# Editing a nanobody against an archaeal SpoVT-AbrB protein

The surface covered by this nanobody consisted of one face of a helix, the strands beside it and a few nearby loops, with tyrosines and aliphatic side chains lying among charged ones. It belonged to a SpoVT-AbrB domain-containing protein from unclassified Candidatus Bathyarchaeota, and the sequence used may be just one domain of that protein.

Target sequence: MKCYKDGGEMVPTVIDYEHRGIVVKGVKALKCPVCGEEVIDVDEYGKVKRRIESMIKPLRLRRKISSAGNRPAIYLPEDVVNAVKVEIGDDVEIYVEGNRIIIEPVNTS

Starting nanobody (VHH, 115 residues): QVQLQESGGGLVQAGGSLRLSCAASGSIAGIEIGTWYRQAPGKQREWVATMLATGITDYASSVEGRFTLSRDNAKNTVYLQMNSLKPEDTAVYYCNLDDEYDGYWGQGTQVTVSS

The predicted pose of the binder on its target:
């Protein structure tokens, strides 16, 4: 692929995306050897974005709905339990908000 | 349910300016990451600029110093101010917004810069 600006032959390279304390290593890019311009395609930047999301978003885990008898069930992951500080036997409220299932601990604090 | 609408593209002379808008409608939970990409004819869609909810911005080297991201949280809209436009900036520009749960794409807006 040629650099649009100067016609230099773009070469594959690997860069570290680093900005203001966010570092994503091993990002594939094309680099113009003449002007130094670097190009990151949408799929490769998706890796950068997923890393950024994990650094700034709250705890997010993916689990499958299982069964308890004939009923749908989900087990709370240890990390979720620790983050919201619930124990076996605690009360929770369950309600629907839009397309989300909300579980709130019922605390007297 | 969330829909994105890009606007602000068009034909402009080299050295000119355009401001692209990306407005989210529907039940978006707040923009965590706003990203612009572009795709010129015969090329891959490439990263242009990213803005985090924290206000941190980052730009591809080809546009740094010329393009500026901003947003209006009340309108769930991200803007890309493009100054000092060059013919090589000609592309379809795509907005990608991420909230806490999902990522959303617009359909793209054409920017054409003539010499």
């Amino acid at each position: 692929m040629k650099c649009y600006k100067d016609g230099g032959e773009m070469v594959p390279t690997v860069i570290d995306y680093e900005h203001r304390g966010i570092v994503v290593k091993g990002v594939k890019a094309l680099k113009c050897p003449v002007c130094g311009e670097e190009v990151i395609d949408v799929d490769e930047y998706g890796k950068v974005k997923r890393r950024i999301e994990s650094m700034i978003k709250p705890l997010r885990l993916r689990r499958k709905i299982s069964s308890a008898g004939n009923r749908p069930a989900i087990y709370l992951p240890e990390d979720v339990v620790n983050a919201v500080k619930v124990e076996i036997g605690d009360d929770v409220e369950i309600y629907v908000e839009g397309n989300r299932i909300i579980i709130e601990p019922v605390n007297t604090s | 349910q969330v829909q994105l609408q890009e606007s602000g593209g068009g034909l402009v002379q080299a050295g000119g300016s355009l401001r692209l808008s990306c407005a989210a409608s529907g039940s978006i939970a707040g923009i965590e990451i706003g990203t612009w990409y572009r795709q010129a004819p015969g090329k891959q869609r490439e990263w242009v600029a990213t803005m985090l909810a924290t206000g941190i911005t980052d730009y591809a080297s080809s546009v740094e110093g010329r393009f500026t991201l901003s947003r209006d949280n009340a309108k769930n809209t991200v803007y890309l101010q493009m100054n000092s436009l060059k013919p090589e900036d000609t592309a379809v520009y795509y907005c990608n917004l991420d909230d806490e749960y999902d990522g959303y794409w617009g359909q793209g807006t054409q920017v054409t810069v003539s010499s």

Residues are numbered sequentially along each chain, not by an antibody scheme. All structures and binding outcomes here were computed, and none was tested at the bench.

The starting model relied on framework as well as CDR residues. Binder Arg45 and Trp47 made backbone hydrogen bonds with target Val42 and Ile40, while the CDRs reached along the helix and over the strand carrying target Tyr17 and His19. Each step was made on, and compared with, the best design so far, which I call the working design.

## Step 1: Gly103 to Glu

When Gly103 to Glu was introduced into CDR3, predicted binding to the target improved. The glycine had made no steady contact, whereas the glutamate formed a salt bridge with Lys49 on the target helix. Adding a carboxylate beside that positive charge probably outweighed the packing lost between binder Ile33 and target Ile52. Glu103 was carried forward.

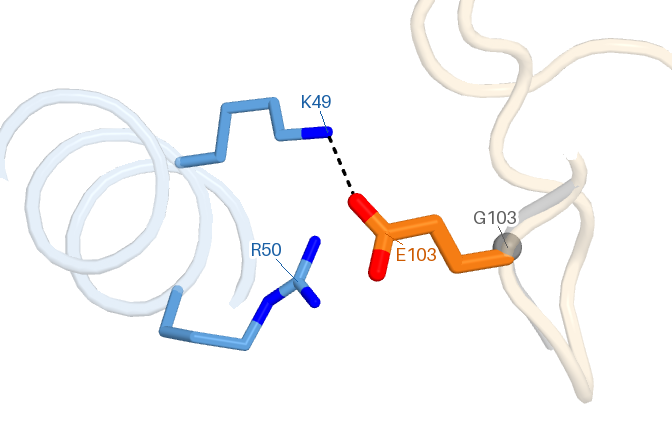
Binder Gly103 to Glu near target Lys49 and Arg50, with the old side chain in gray, the new one in orange and target residues in blue. Dashes in these pictures mark polar contacts in a single prediction; the text counts only contacts that most of the models share.

## Step 2: Ala53 to Gly and Asp98 to Ile

With Ala53 to Gly in CDR2 and Asp98 to Ile in CDR3, the variant's predicted grip was far looser, and it could not be placed reliably on the target. Ala53 had only grazed target Arg60, but Asp98 had formed salt bridges with target Lys49 and Arg50. Isoleucine cannot pair with those charges, making it the likelier culprit, although the edits were not separated. Both were dropped.

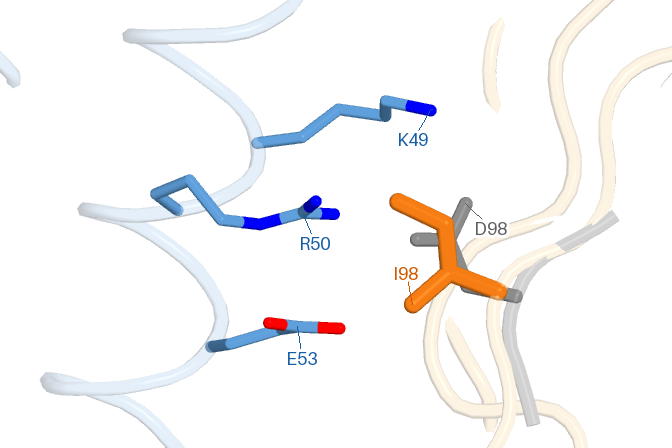
Binder Asp98 to Ile, with target Lys49, Arg50 and Glu53.

## Step 3: Thr50 to Ile and Leu52 to Val

Engineered into CDR2 of the working design, Thr50 to Ile and Leu52 to Val greatly loosened predicted binding, leaving no dependable model of the complex. Thr50 had both hydrogen-bonded to target Tyr45 and rested against it, and Leu52 had touched target Ile52. Isoleucine lacks threonine's hydroxyl, and valine has less reach than leucine, so either could have done the damage. Neither was kept.

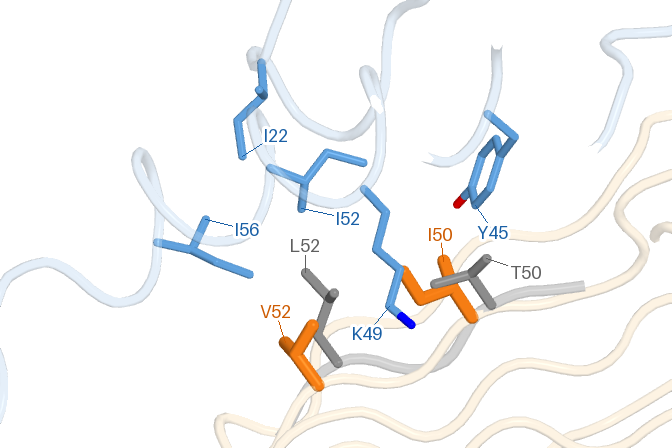
Binder Thr50 to Ile and Leu52 to Val, with target Tyr45, Lys49, Ile52 and Ile56.

## Step 4: Asp98 to His and Glu103 to Met

Once Asp98 to His and Glu103 to Met went into CDR3, computed binding weakened sharply, and no convincing bound arrangement emerged. Both original side chains had been salt-bridged to target Lys49, and Asp98 to Arg50 as well. Neither replacement is negative, so the pair presumably left this basic patch without its charge partners. The working design stayed as it was.

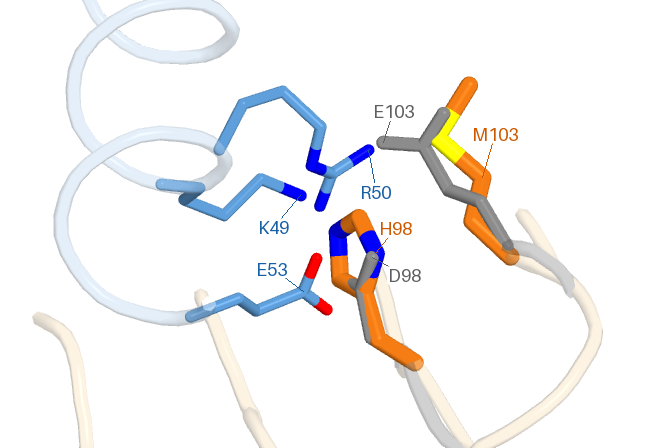
Binder Asp98 to His and Glu103 to Met, with target Lys49, Arg50 and Glu53.

## Step 5: Thr54 to Val and Asp98 to Gly

The variant carrying Thr54 to Val in CDR2 and Asp98 to Gly had a much looser predicted hold, with no trustworthy pose. Thr54 had made a backbone hydrogen bond to target Arg100, something valine could in principle also do. Glycine, however, could not replace the salt bridges of Asp98, which pointed to position 98 without proving it. The pair was discarded.

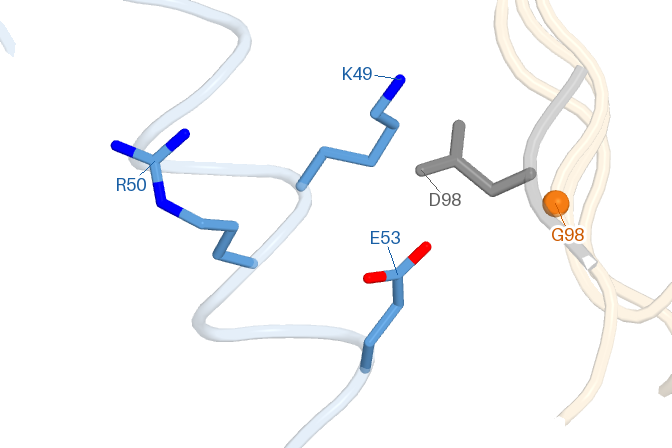
Binder Asp98 to Gly, with target Lys49, Arg50 and Glu53.

## Step 6: Asp98 to Gly

On its own, Asp98 to Gly loosened modelled binding by a large margin. Gly98 made no steady contact, and a hydrogen bond gained between binder Trp47 and target Tyr45 did not compensate. This edit alone could therefore account for step 5. The aspartate's salt bridges to target Lys49 and Arg50 were apparently worth far more than any repulsion from nearby target Glu53, and Asp98 stayed.

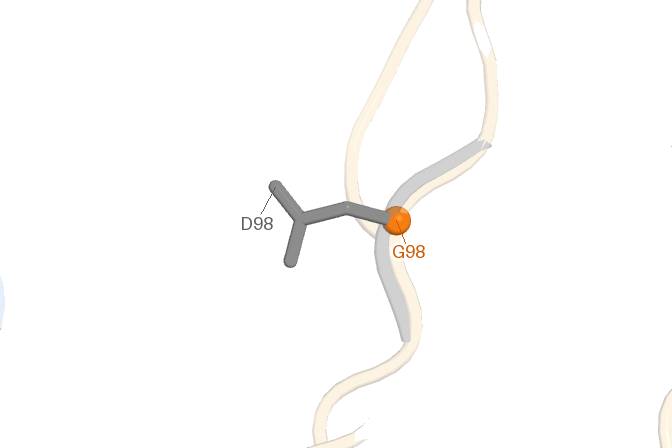
Close-up of binder Asp98 to Gly.

## Step 7: Thr35 to Glu and Thr57 to Tyr

When Thr35 to Glu in CDR1 was combined with Thr57 to Tyr in CDR2, predicted binding fell steeply and the nanobody's placement became uncertain. Thr35 had sat against target Tyr45, where a longer, charged side chain may have been hard to bury. Thr57 had made a backbone hydrogen bond to target His19, which said little about the effect of a tyrosine there. Neither edit was retained.

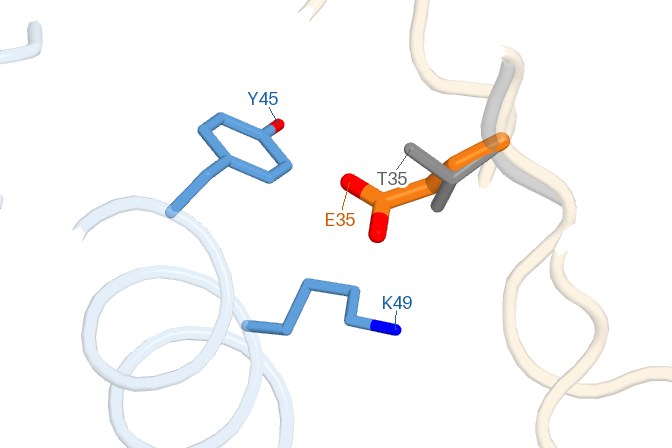
Binder Thr35 to Glu, with target Tyr45 and Lys49.

## Step 8: Gly55 to Glu and Asp58 to His

With Gly55 to Glu and Asp58 to His in CDR2, the computed grip was far looser, and no reliable complex was found. Asp58 had hydrogen-bonded to target Tyr17 and lain against Tyr17 and His19, a fit that a bulkier ring might not reproduce. Gly55 had no steady contact, but replacing a loop glycine can strain the backbone, so it remained a suspect too. Both edits were set aside.

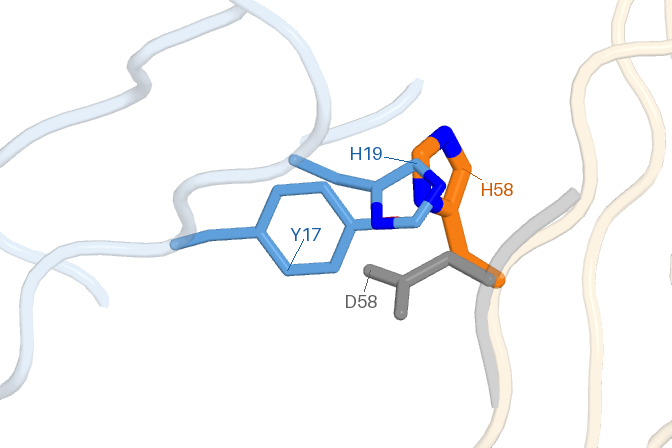
Binder Asp58 to His, with target Tyr17 and His19.

## Step 9: Thr35 to Phe and Thr57 to Ala

Built into the working design, Thr35 to Phe and Thr57 to Ala severely loosened predicted binding and gave no credible pose. Phenylalanine may have been too large for the space Thr35 occupied against target Tyr45. Alanine could in principle keep the backbone bond from position 57 to target His19, though its effect was not isolated. Both threonines stayed.

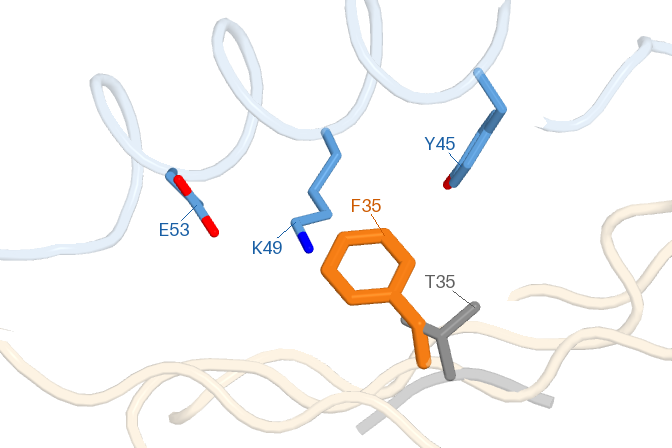
Binder Thr35 to Phe, with target Tyr45, Lys49 and Glu53.

## Step 10: Thr35 to Gly and Leu52 to Phe

When Thr35 to Gly and Leu52 to Phe were introduced, modelled binding weakened greatly, without a well-defined complex. Glycine removed the side chain that had met target Tyr45, while phenylalanine added bulk where Leu52 had met target Ile52. Charged, large and minimal replacements of Thr35 had now all fared badly, suggesting a snug site, although each came with a second edit. This pair was dropped.

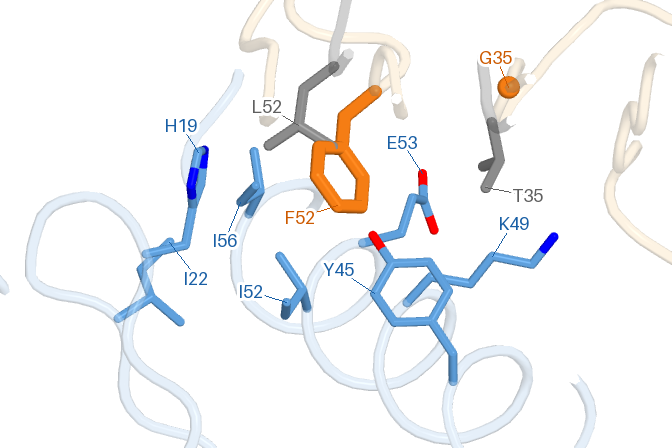
Binder Thr35 to Gly and Leu52 to Phe, with target His19, Tyr45, Lys49, Ile52 and Ile56.

## Step 11: Asn96 to Thr

After the CDR3 edit Asn96 to Thr, the predicted grip was much looser than before. Asn96 had hydrogen-bonded to target Lys49, which the threonine only brushed, and a new hydrogen bond from binder Trp47 to target Tyr45 did not make up for it. Threonine is polar too, but its shorter reach probably kept its oxygen too far from the lysine. Asn96 was retained.

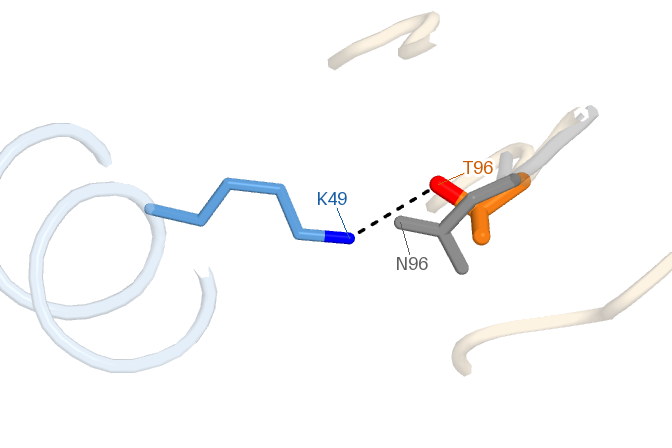
Binder Asn96 to Thr, with target Lys49.

## Step 12: Ile56 to Leu and Thr57 to Leu

Placed in CDR2 of the working design, Ile56 to Leu and Thr57 to Leu loosened computed binding. Leu56 still lay against target Arg20 and now touched His19 too, while Leu57 kept the backbone hydrogen bond to His19. The contacts did not explain the decline, and neither edit was carried forward.

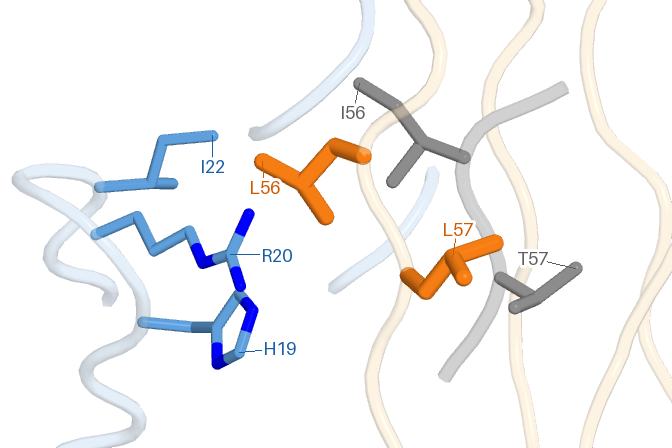
Binder Ile56 to Leu and Thr57 to Leu, with target His19, Arg20 and Ile22.

## Step 13: Ala53 to Gly and Ile56 to Glu

When Ala53 to Gly and Ile56 to Glu went into the binder, predicted binding improved. Glu56 kept the packing against target Arg20 and added a salt bridge, since glutamate offers both a short hydrocarbon stretch and an opposite charge. Gly53 made a backbone hydrogen bond to target Arg60, which alanine had hardly reached.

Elsewhere, binder Leu52 gained contact with target His19, while Thr57 lost its bond to that residue. Binder Glu32 came up against the like-charged target Glu53, and Asp98 was no longer close to it. Credit could not be divided between the edits, and both joined the working design.

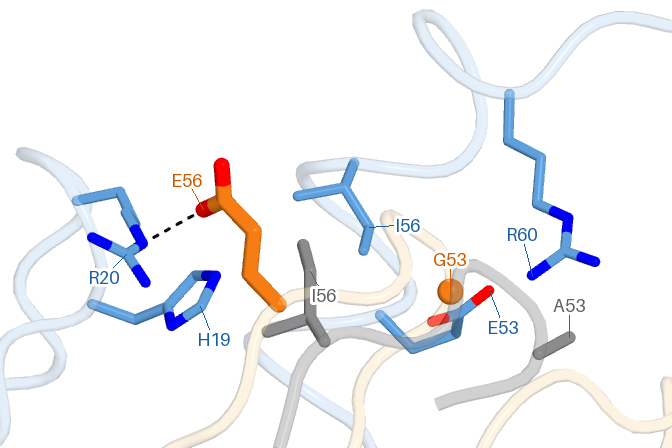
Binder Ile56 to Glu and Ala53 to Gly, with target His19, Arg20, Glu53 and Arg60.

## Step 14: Ile33 to Glu and Leu52 to Arg

With Ile33 to Glu in CDR1 and Leu52 to Arg in CDR2, the modelled grip was looser than before. Ile33 had rested on target Lys49 and Glu53; the glutamate kept the first contact but set a negative charge beside Glu53. Arg52 hydrogen-bonded to target Tyr17, His19 and Tyr45, yet lost leucine's contact with target Ile56. Binder Glu32 and Ser62 also lost contacts. Repulsion and the cost of burying an arginine may have outweighed the new bonds. Both edits were dropped.

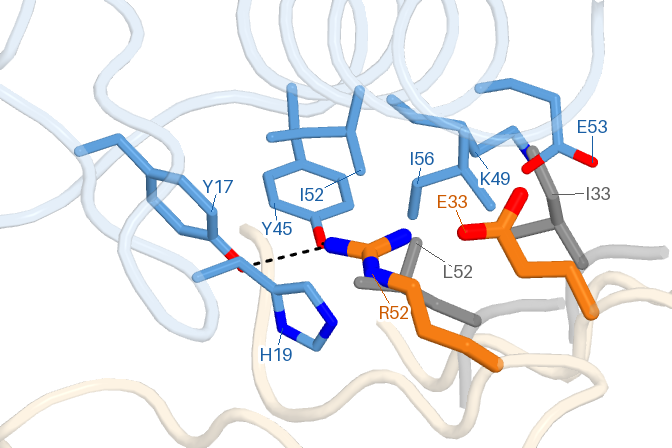
Binder Leu52 to Arg and Ile33 to Glu, with target Tyr17, His19, Tyr45, Lys49, Ile52 and Glu53.

## Step 15: Asp58 to Arg

Engineered into the working design, Asp58 to Arg drastically loosened predicted binding, and no reliable pose remained. Asp58 had by now been hydrogen-bonded to both target Tyr17 and His19. Arginine is much longer and donates hydrogen bonds where aspartate accepts them. Together with step 8, this suggested that the site suited a compact acceptor, and Asp58 stayed.

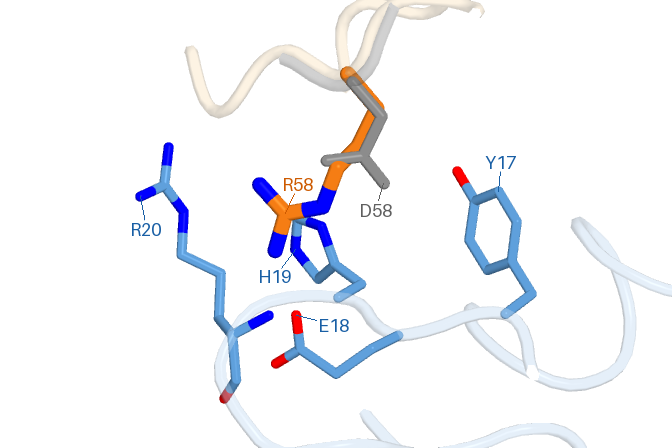
Binder Asp58 to Arg, with target Tyr17, Glu18, His19 and Arg20.

## Step 16: Glu56 to Arg

When Glu56 to Arg was introduced, computed binding weakened greatly. The packing and salt bridge with target Arg20 gave way to two positive charges close together. Binder Glu32, Trp47 and Ser62 also lost contacts, with target Glu53, Ile40 and Glu37 respectively. Repulsion was the likely cause, consistent with Arg20 favoring an acidic neighbor. Glu56 was kept.

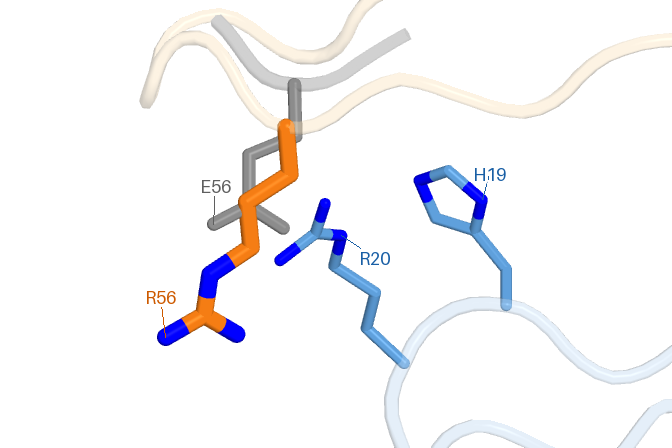
Binder Glu56 to Arg, with target His19 and Arg20.

## Step 17: Leu52 to Phe and Thr54 to Val

With Leu52 to Phe and Thr54 to Val, the predicted grip was tighter than before. Phe52 kept leucine's contacts with target His19, Ile52 and Ile56 and also reached Lys49, probably filling this largely nonpolar patch more fully. Thr54 had only skimmed target Ile56 and Arg60, whereas Val54 settled against Arg60 and made a backbone hydrogen bond to target Arg100. Binder Ser62 lost its hydrogen bond to target Glu37.

Both edits were kept, with the credit unresolved. Each had appeared in a poorly ranked pair, in steps 5 and 10, which shows how one edit can be masked by its partner or by the design around it.

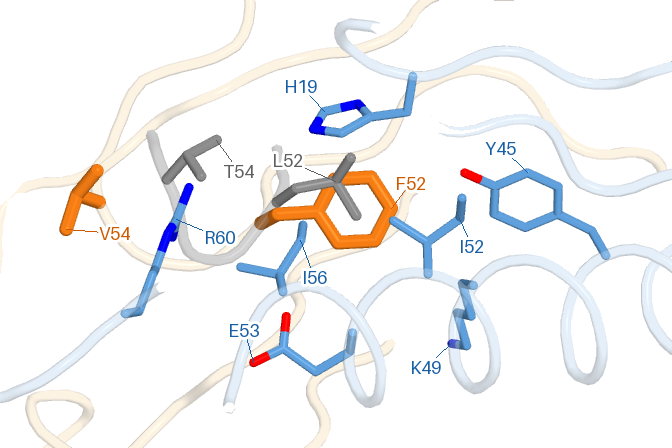
Binder Leu52 to Phe and Thr54 to Val, with target His19, Lys49, Ile52, Ile56 and Arg60.

## What the predictions favor for this target

The best design came from step 17 and carried Leu52 to Phe, Ala53 to Gly, Thr54 to Val, Ile56 to Glu and Gly103 to Glu. Its interface was modelled with confidence, and its predicted binding was far better than the starting nanobody's.

Final sequence: QVQLQESGGGLVQAGGSLRLSCAASGSIAGIEIGTWYRQAPGKQREWVATMFGVGETDYASSVEGRFTLSRDNAKNTVYLQMNSLKPEDTAVYYCNLDDEYDEYWGQGTQVTVSS

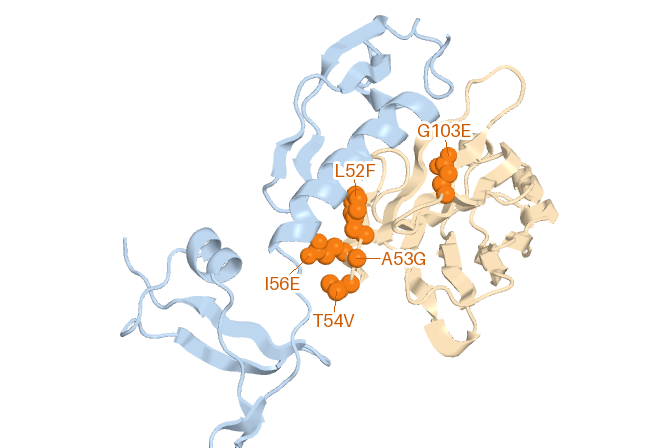
The whole final complex, with the target in pale blue, the binder in pale orange and side chains that differ from the start as orange spheres.

The predictions favored acidic and hydrogen-bond-accepting groups around target Lys49. Binder Asp98 and Asn96 had the clearest support, since replacing either alone was very costly. Glu103 helped when introduced, although its salt bridge did not appear in the final model.

At the target's Tyr17, His19 and Arg20, the models preferred a compact aspartate at binder position 58 and a glutamate at 56, which ended up hydrogen-bonded to His19 and resting against Arg20. Target Tyr45 appeared to suit the small threonines at binder positions 35 and 50. Farther along, the best design offered Phe52 to target Ile52 and Ile56, with Gly53 and Val54 near target Arg60, though these edits were only tested in pairs. Framework Tyr37, Arg45, Trp47 and Trp105 covered the target's Ile40, Val42 and Tyr45 region and were never varied.

The main things to avoid, by these predictions, were arginine at binder position 56 or 58 and removing the partners of target Lys49. On weaker evidence, the same went for resizing Thr35, burying a charge at binder position 52 and placing an acid at position 33 beside target Glu53.